# Fitting a minibinder to a bacterial thioester hydrolase

A phenylalanine sits on a loop of our target, a putative bacterial acyl-CoA thioester hydrolase, just ahead of a helix that begins with two glycines. That puts a large aromatic ring next to a stretch of bare backbone. Here we compare variants of a 66-residue minibinder aimed at this site. Nothing was made or tested in a lab, so all structures and binding outcomes are predictions.

Target sequence: MTDNIVPSPQATPAPEGGLPQDKELVLRVIPMPADVNANGDIFGGWVMAQVDLAGSVIPARHMGGRFATVAVNQFLFKQPVKVGDLLSFFATLVRVGNTSITVQVEVWAERQRPHYQCVKVTEATLTYVAIDEQGRPRPVPRPPTTAPEGNATA

Starting binder: MTLYEKIMEALRDGDDERLMQVAIDALAENHSGYSKREIRKTARILAILMKQDPEVLSFEFVAFIF

This is the structural model for those sequences.
């Protein structure tokens, strides 16, 4: 090691699995002891509620108004969530339909003991529907584009 | 009846109001420190999951999510 080199974070070994570098972090939270089930693990309902909150971030940007969760698909609990975990929720836009947006959420836990670990604990795919003031489905607003009118794509 | 059996009965009957109430009651019993708002929000997402994918439900899975 040279005297003039300040080690960067990459001097620390990267955690196995590492947090996703290509996905948007939308929520970070530490579960509390009150959130445990009878086995002393964080109960799945709390995790699902956080996943829904995290999943709503992308729809909130795109839908320009009210929306509701209508589906939770492929909800996978890969490992128990423990008290003291630092949970990071990453969201990816999967599909924009006429009235709906589908997102994928990944949940990663960072644990400090006995040594640093970073593991994926949950995945889910959620669908949100844009609704009007009366609760009826409405079209998702299209992103602004300046494409010429003669450029017809599907 | 067990919590699992109450849930499966409500799903079989298509009784969304009963399904919500069963979920609310279970969360309130198991997580007494939660506010009514927190319980209702959690119950809503659980009800969506249980209606969407009832084939994942078992005694063990229900115990885990409640």
């Amino acid at each position: 090691m040279t005297d003039n080199i300040v080690p960067s974070p990459q001097a620390t070994p990267a955690p196995e699995g590492g947090l996703p570098q290509d996905k948007e972090l939308v929520l970070r939270v530490i579960p509390m002891p009150a959130d445990v089930n009878a086995n002393g693990d964080i109960f799945g309902g709390w995790v699902m509620a956080q996943v829904d909150l995290a999943g709503s971030v992308i729809p909130a940007r795109h839908m320009g108004g009210r929306f509701a969760t209508v589906a939770v698909n492929q909800f996978l609990f890969k490992q128990p969530v423990k008290v003291g975990d630092l949970l990071s929720f990453f969201a990816t836009l999967v599909r924009v339909g006429n009235t709906s947006i589908t997102v994928q959420v990944e949940v990663w836990a960072e644990r400090q003991r006995p040594h640093y670990q970073c593991v994926k604990v949950t995945e889910a795919t959620l669908t949100y529907v844009a609704i009007d003031e009366q609760g009826r489905p409405r079209p998702v607003p299209r992103p602004p584009t300046t494409a010429p009118e003669g450029n017809a794509t599907a | 009846m067990t919590l699992y059996e109450k849930i499966m009965e409500a799903l079989r009957d298509g009784d969304d109001e009963r399904l919500m109430q069963v979920a609310i009651d279970a969360l309130a019993e198991n997580h007494s420190g939660y506010s009514k708002r927190e319980i209702r929000k959690t119950a809503r997402i659980l009800a969506i999951l249980m209606k969407q994918d009832p084939e994942v439900l078992s005694f063990e899975f229900v115990a885990f999510i409640f």

At the start, binder L27, H31 and Y34 gather around that ring, target F43. The binder's third helix lies across target G45, M48, A49 and a strand including T69 to V72. Its fourth helix meets target F77 and hydrogen-bonds to the backbone of G44 and G45. Each variant is built on and compared with the baseline, meaning the best design so far. Mutations always refer to the binder.

## 1. I45->V, Q52->N and F66->R

Combining I45->V, Q52->N and F66->R makes predicted binding much weaker. The variant has no reliable placement on the target. In helix 3, I45 touches target M48, A49, D52 and V72, and Q52 touches target A71, so shortening both may loosen the fit. The terminal F66, which only grazes target F43, also becomes charged, and the effects cannot be separated.

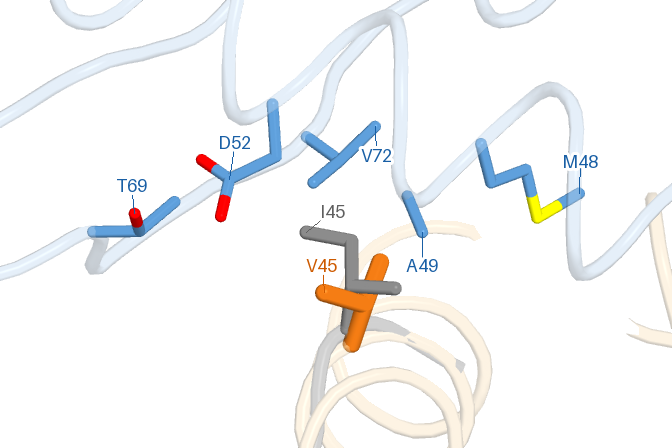
I45->V laid onto the baseline's pose, with the old side chain gray, the new one orange, and target M48, A49, D52 and V72 blue. These views use one predicted model apiece and draw its polar contacts as dashes; some don't hold up in repeat predictions, and the text doesn't count them.

## 2. T42->L and I65->H

With T42->L and I65->H, the design ranks far lower, and no dependable complex emerges. Binder T42 normally rests on target G45, while binder I65 covers target G44 and F77. A polar histidine may suit that nonpolar patch poorly, though the larger leucine could also contribute.

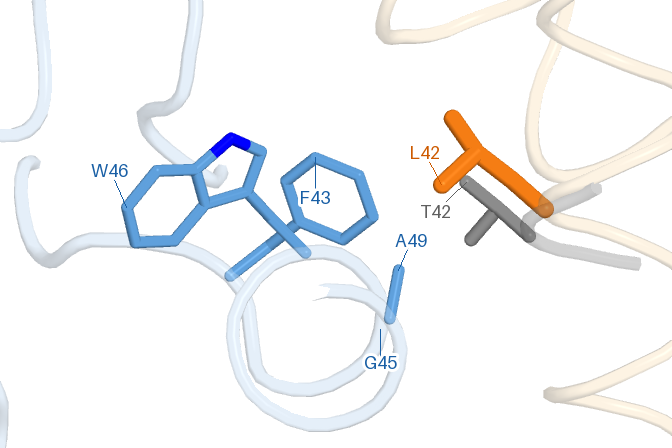
T42->L overlaid on the baseline's pose, near target F43, G45, W46 and A49.

## 3. H31->E

H31->E alone weakens predicted binding sharply. The histidine sits in a binder loop against target F43, and with glutamate there the binding position becomes uncertain. A negative carboxylate is probably a poor substitute for a ring beside an aromatic partner.

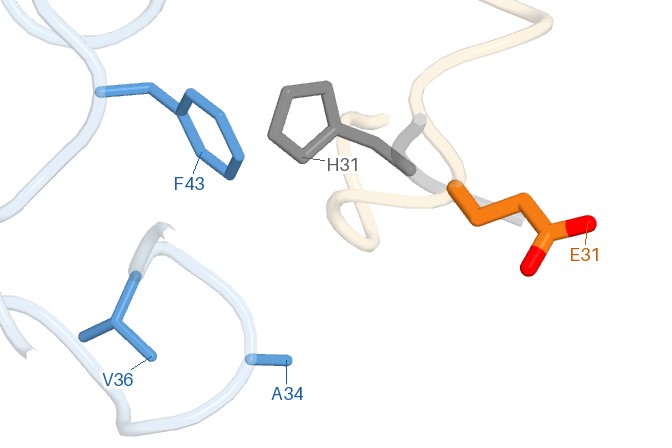
H31->E beside target A34, V36 and F43.

## 4. I45->M and F64->Y

The pair I45->M and F64->Y ranks lower. Methionine keeps the contact with target D52 but gives up M48, A49 and V72. In helix 4, tyrosine preserves the packing on target G44 and F77 and the backbone hydrogen bond to G44. The lost contacts point toward position 45, although the two mutations are not tested separately.

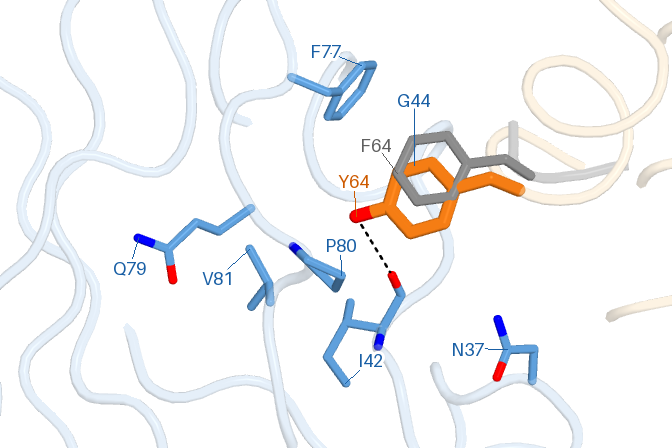
F64->Y among target N37, I42, G44 and F77.

## 5. I65->L

Predicted binding is stronger with I65->L, which joins the baseline. Like isoleucine, leucine lies against target G44 and makes a backbone hydrogen bond with G45, though it loses the F77 contact in this model. The contacts do not explain the gain. One possibility is that leucine, which generally favors helices more than isoleucine does, steadies the end of helix 4.

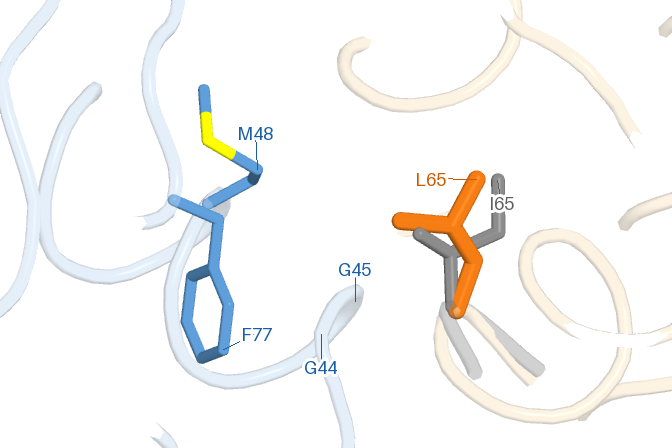
I65->L with target G44, G45, M48 and F77.

## 6. F61->S and L65->K

Introducing F61->S and L65->K drops the design far below the new baseline, with no convincing bound arrangement. Binder F61 only brushes target F75 at this stage, while L65 sits directly on target G44. Removing two hydrophobic side chains from helix 4 and adding a charge may disturb both the helix and its docking.

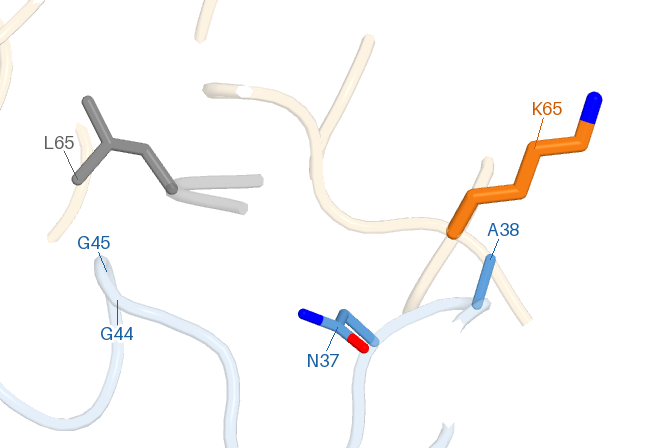
L65->K placed on the baseline's pose, near target N37, A38, G44 and G45.

## 7. K41->R and L49->F

Together, K41->R and L49->F rank higher, and both are carried forward. Position 41 makes no lasting target contact with either side chain. Binder F49 touches target M48 and F75, as leucine did, but its broad ring may fill the space better.

Elsewhere on helix 3, T42 gains contact with target F43, I45 with target A49, and Q52 hydrogen-bonds to the backbone of target V72. This suggests a better-seated helix, though neither mutation can take sole credit.

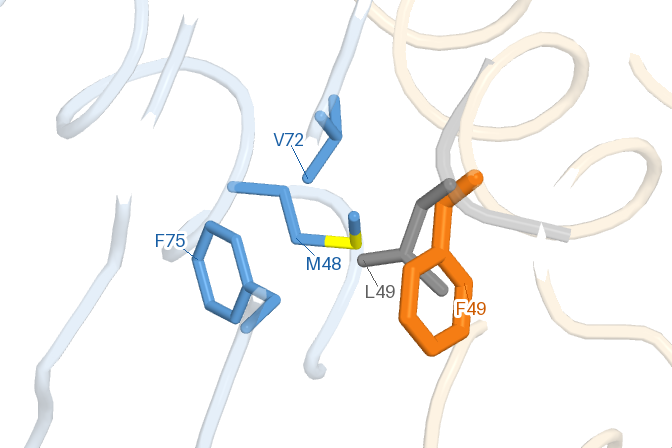
L49->F next to target M48, V72 and F75.

## 8. Y34->F, I45->V and Q52->W

The combination of Y34->F, I45->V and Q52->W gives weaker predicted binding. Without its hydroxyl, loop residue 34 loses the hydrogen bond to target D35. Valine no longer reaches target V72, and tryptophan drops the bond to that residue's backbone. New packing appears, including binder F34 on target W46 and binder W52 on target N73, but apparently does not make up for those losses.

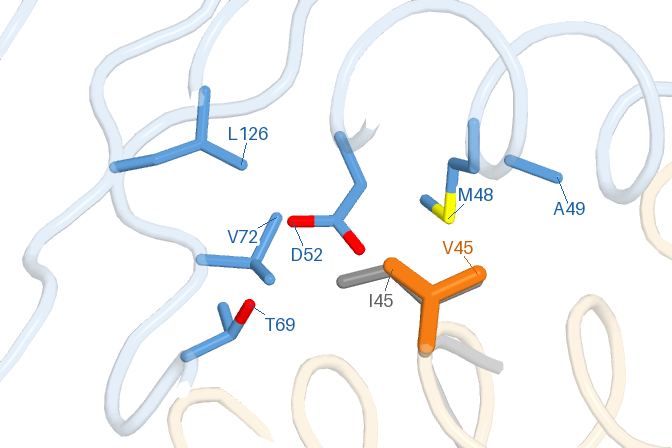
I45->V facing target M48, A49, D52 and V72.

## 9. H31->F and Q52->M

A variant carrying H31->F and Q52->M ranks far lower. Position 31 still touches target F43, but binder T42 no longer does. Methionine stays against target A71 while losing glutamine's hydrogen bond to the V72 backbone. That missing bond may matter, although such modest contact changes do not fully account for the size of the drop.

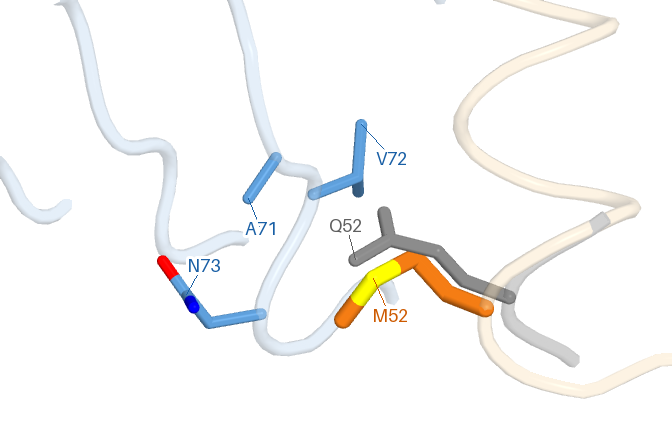
Q52->M alongside target A71, V72 and N73.

## 10. Y34->H, T42->Q and L65->E

After Y34->H, T42->Q and L65->E, predicted binding is much weaker, and the binder finds no well-defined position. All three sites are in the interface: Y34 bonds to target D35, T42 fits against target F43, G45 and A49, and L65 now covers target G44 and F77. Burying glutamate's charge is one plausible cost, and crowding by the longer glutamine is another.

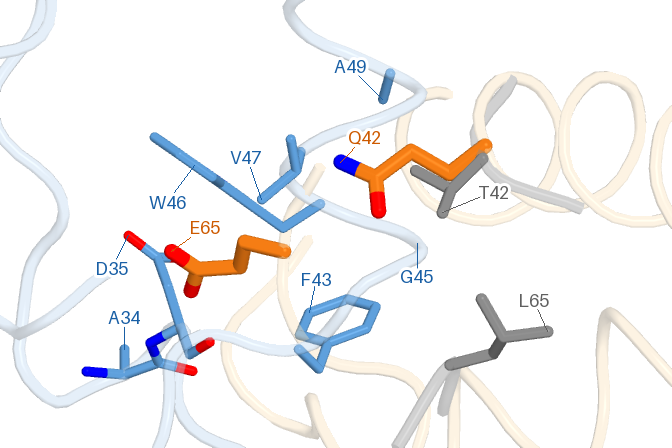
L65->E and T42->Q superimposed on the baseline's pose, with target D35, F43, G45, W46 and A49.

## 11. L46->Q

On its own, L46->Q ranks lower. Both side chains reach from helix 3 to target G45, but the neighboring binder I45 loses contact with target A49. The polar amide is likely less comfortable than leucine in this close-packed spot, where it gains no hydrogen bond to the target.

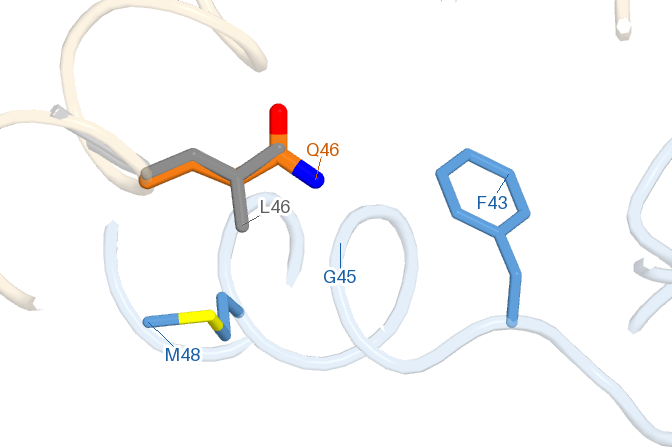
L46->Q near target F43, G45 and M48.

## 12. I45->Y

The single mutation I45->Y leaves predicted binding far weaker. Tyrosine keeps target A49 and D52 and even adds a hydrogen bond to D52, but it loses M48 and V72. Binder L46 picks up target M48 without rescuing the design. Isoleucine's compact shape seems to bridge the target's helix and strand in a way the long ring cannot.

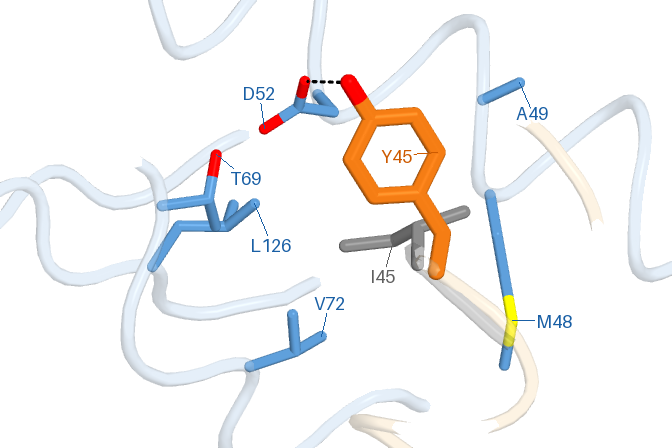
I45->Y among target M48, A49, D52 and V72.

## 13. I45->Y and F64->Q

Pairing I45->Y with F64->Q also lands far below the baseline. Tyrosine repeats the same exchange of contacts. Glutamine keeps the backbone bond to target G44 but loses the packing on G44 and F77, along with a backbone bond to target N37. Since I45->Y is so costly alone, the glutamine's share is unclear.

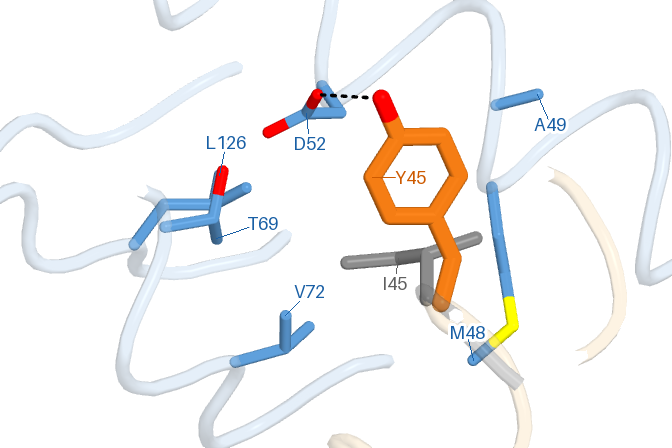
I45->Y in the double variant, with target M48, A49, D52 and V72.

## 14. F66->D

At the binder's last residue, F66->D greatly weakens predicted binding. The complex can no longer be placed with confidence, even though phenylalanine only skims target N37 and F43. Such light contacts do not explain the result. An extra negative charge beside the terminal carboxylate may be unfavorable, or the ring may support the binder's own fold.

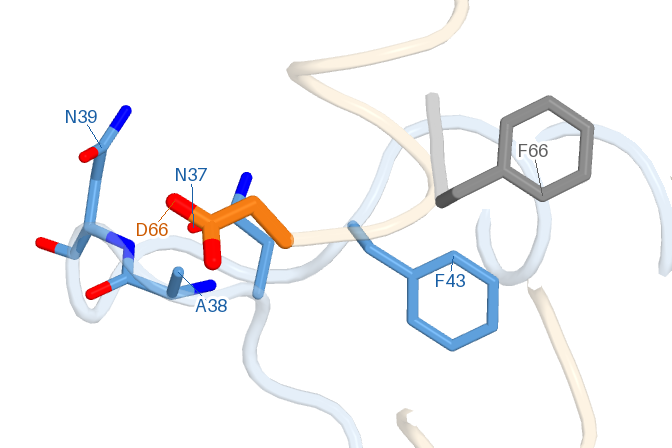
F66->D laid over the baseline's pose, near target N37, A38, N39 and F43.

## 15. V22->I, I45->V and F64->H

With V22->I, I45->V and F64->H, the ranking falls steeply. Position 22, in helix 2, has no persistent target contact before or after. Binder V45 loses target A49 and V72, while H64 hydrogen-bonds to target N37 and G44 but leaves F77. Thinner hydrophobic packing at two sites is a reasonable explanation.

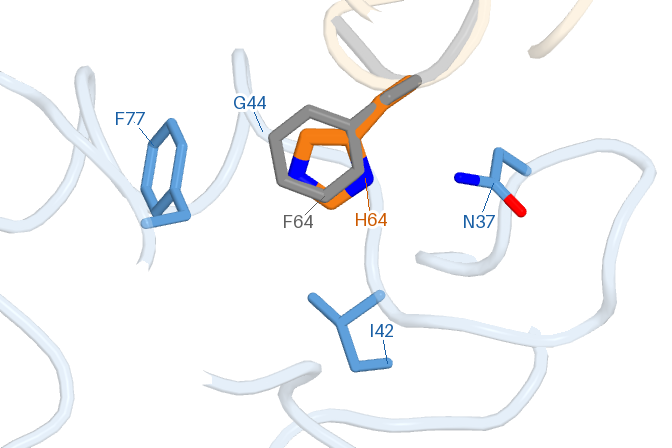
F64->H beside target N37, I42, G44 and F77.

## 16. L27->F and F49->L

Making L27->F together with the reversal F49->L yields much weaker predicted binding. Leucine at 49 holds target M48 but loses F75. The new ring at 27, in helix 2, still touches target F43, yet binder Y34 and T42 both lose that contact. It may be crowding out its neighbors, so the drop cannot be assigned to position 49 alone.

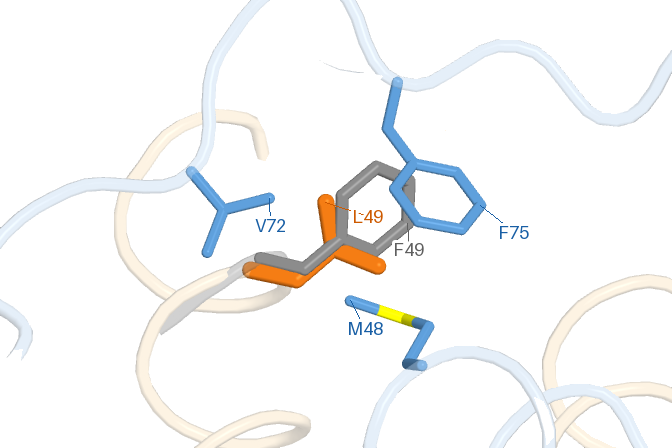
F49->L with target M48, V72 and F75.

## 17. A47->V

A47->V leaves the ranking essentially unchanged and is not kept. Although position 47 belongs to helix 3, neither alanine nor valine makes a sustained target contact there, which probably explains why a little extra bulk is tolerated.

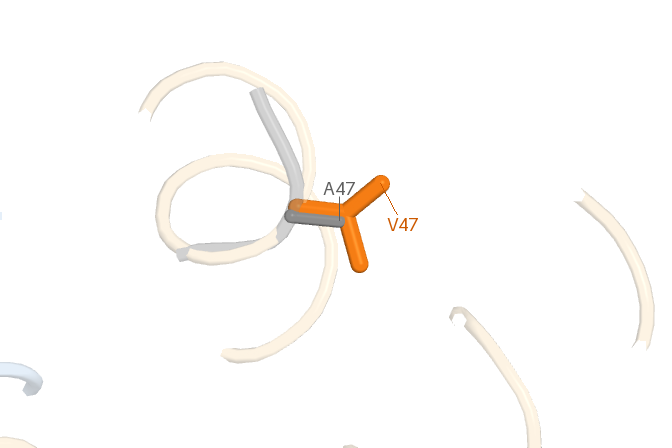
A47->V, with no target residue close enough to draw.

## 18. T42->I

Predicted binding stays about the same with T42->I, so the baseline retains threonine. Isoleucine keeps target F43 and G45 while losing A49. Both side chains branch close to the backbone, suggesting that shape matters more here than threonine's hydroxyl.

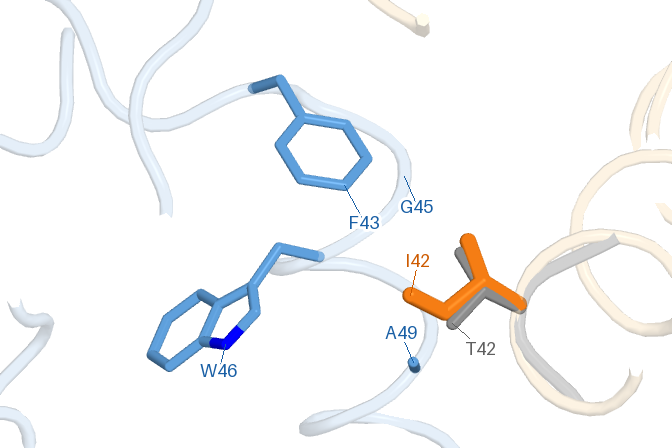
T42->I next to target F43, G45, W46 and A49.

## 19. D13->N, D53->F and F59->P

The trio D13->N, D53->F and F59->P ranks higher and becomes the baseline. In the loop after helix 3, aspartate had no stable target contact, whereas F53 rests on target V72, plausibly extending the hydrophobic interface. Positions 13 and 59, in helices 1 and 4, make no regular target contact in either form. They could still act through the binder's fold, so the gain belongs to the set.

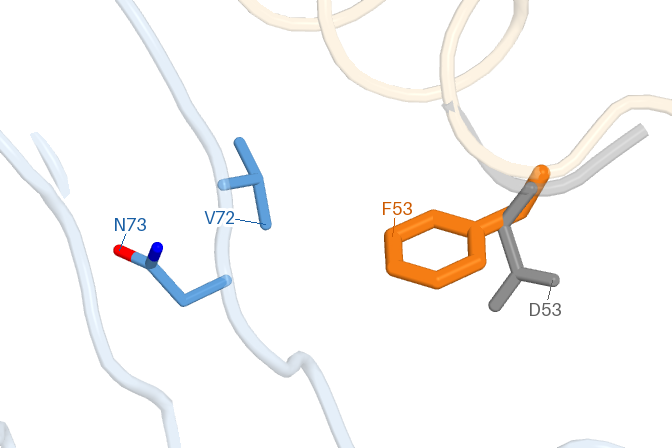
D53->F beside target V72 and N73.

## What this target wants from a binder

Variant 19 is the best design overall, with far stronger predicted binding than the start. It carries D13->N, K41->R, L49->F, D53->F, F59->P and I65->L.

Final binder: MTLYEKIMEALRNGDDERLMQVAIDALAENHSGYSKREIRRTARILAIFMKQFPEVLSPEFVAFLF

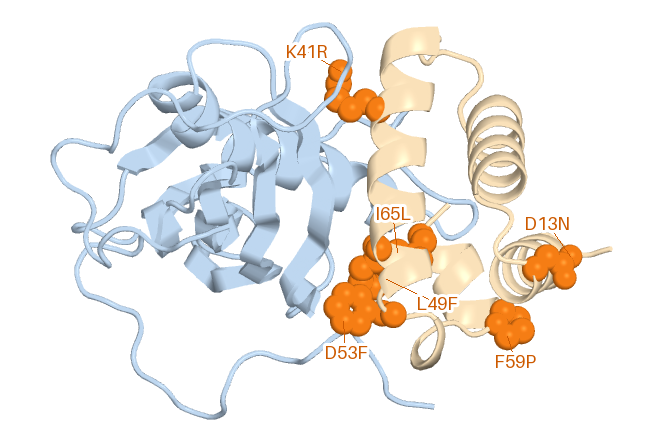
The final complex, with the target pale blue, the binder pale orange, and side chains that differ from the start as orange spheres.

The predictions favor a closely fitted hydrophobic face on helix 3. At its center, binder I45 spans target M48, A49, D52 and V72, and every variant replacing it ranks lower. Leucine is preferred to glutamine at 46, and either threonine or isoleucine serves at 42. The best design also sets binder F49 against target M48 and F75, and binder F53 against target V72, although both arrive alongside other mutations.

Around target F43, the favored binder residues are L27, H31 and Y34. Two polar links appear worth preserving: binder Y34 to target D35, and binder Q52 to the backbone of target V72. At target G44 and G45, the predictions favor backbone hydrogen bonds from binder F64 and L65, whose nonpolar side chains join binder F61 in covering target F77.

The models disfavor acidic residues at binder positions 31 and 66, as well as variants with polar or charged side chains at 65. They also argue against trading fitted nonpolar packing for an extra hydrogen bond, as tyrosine does at 45.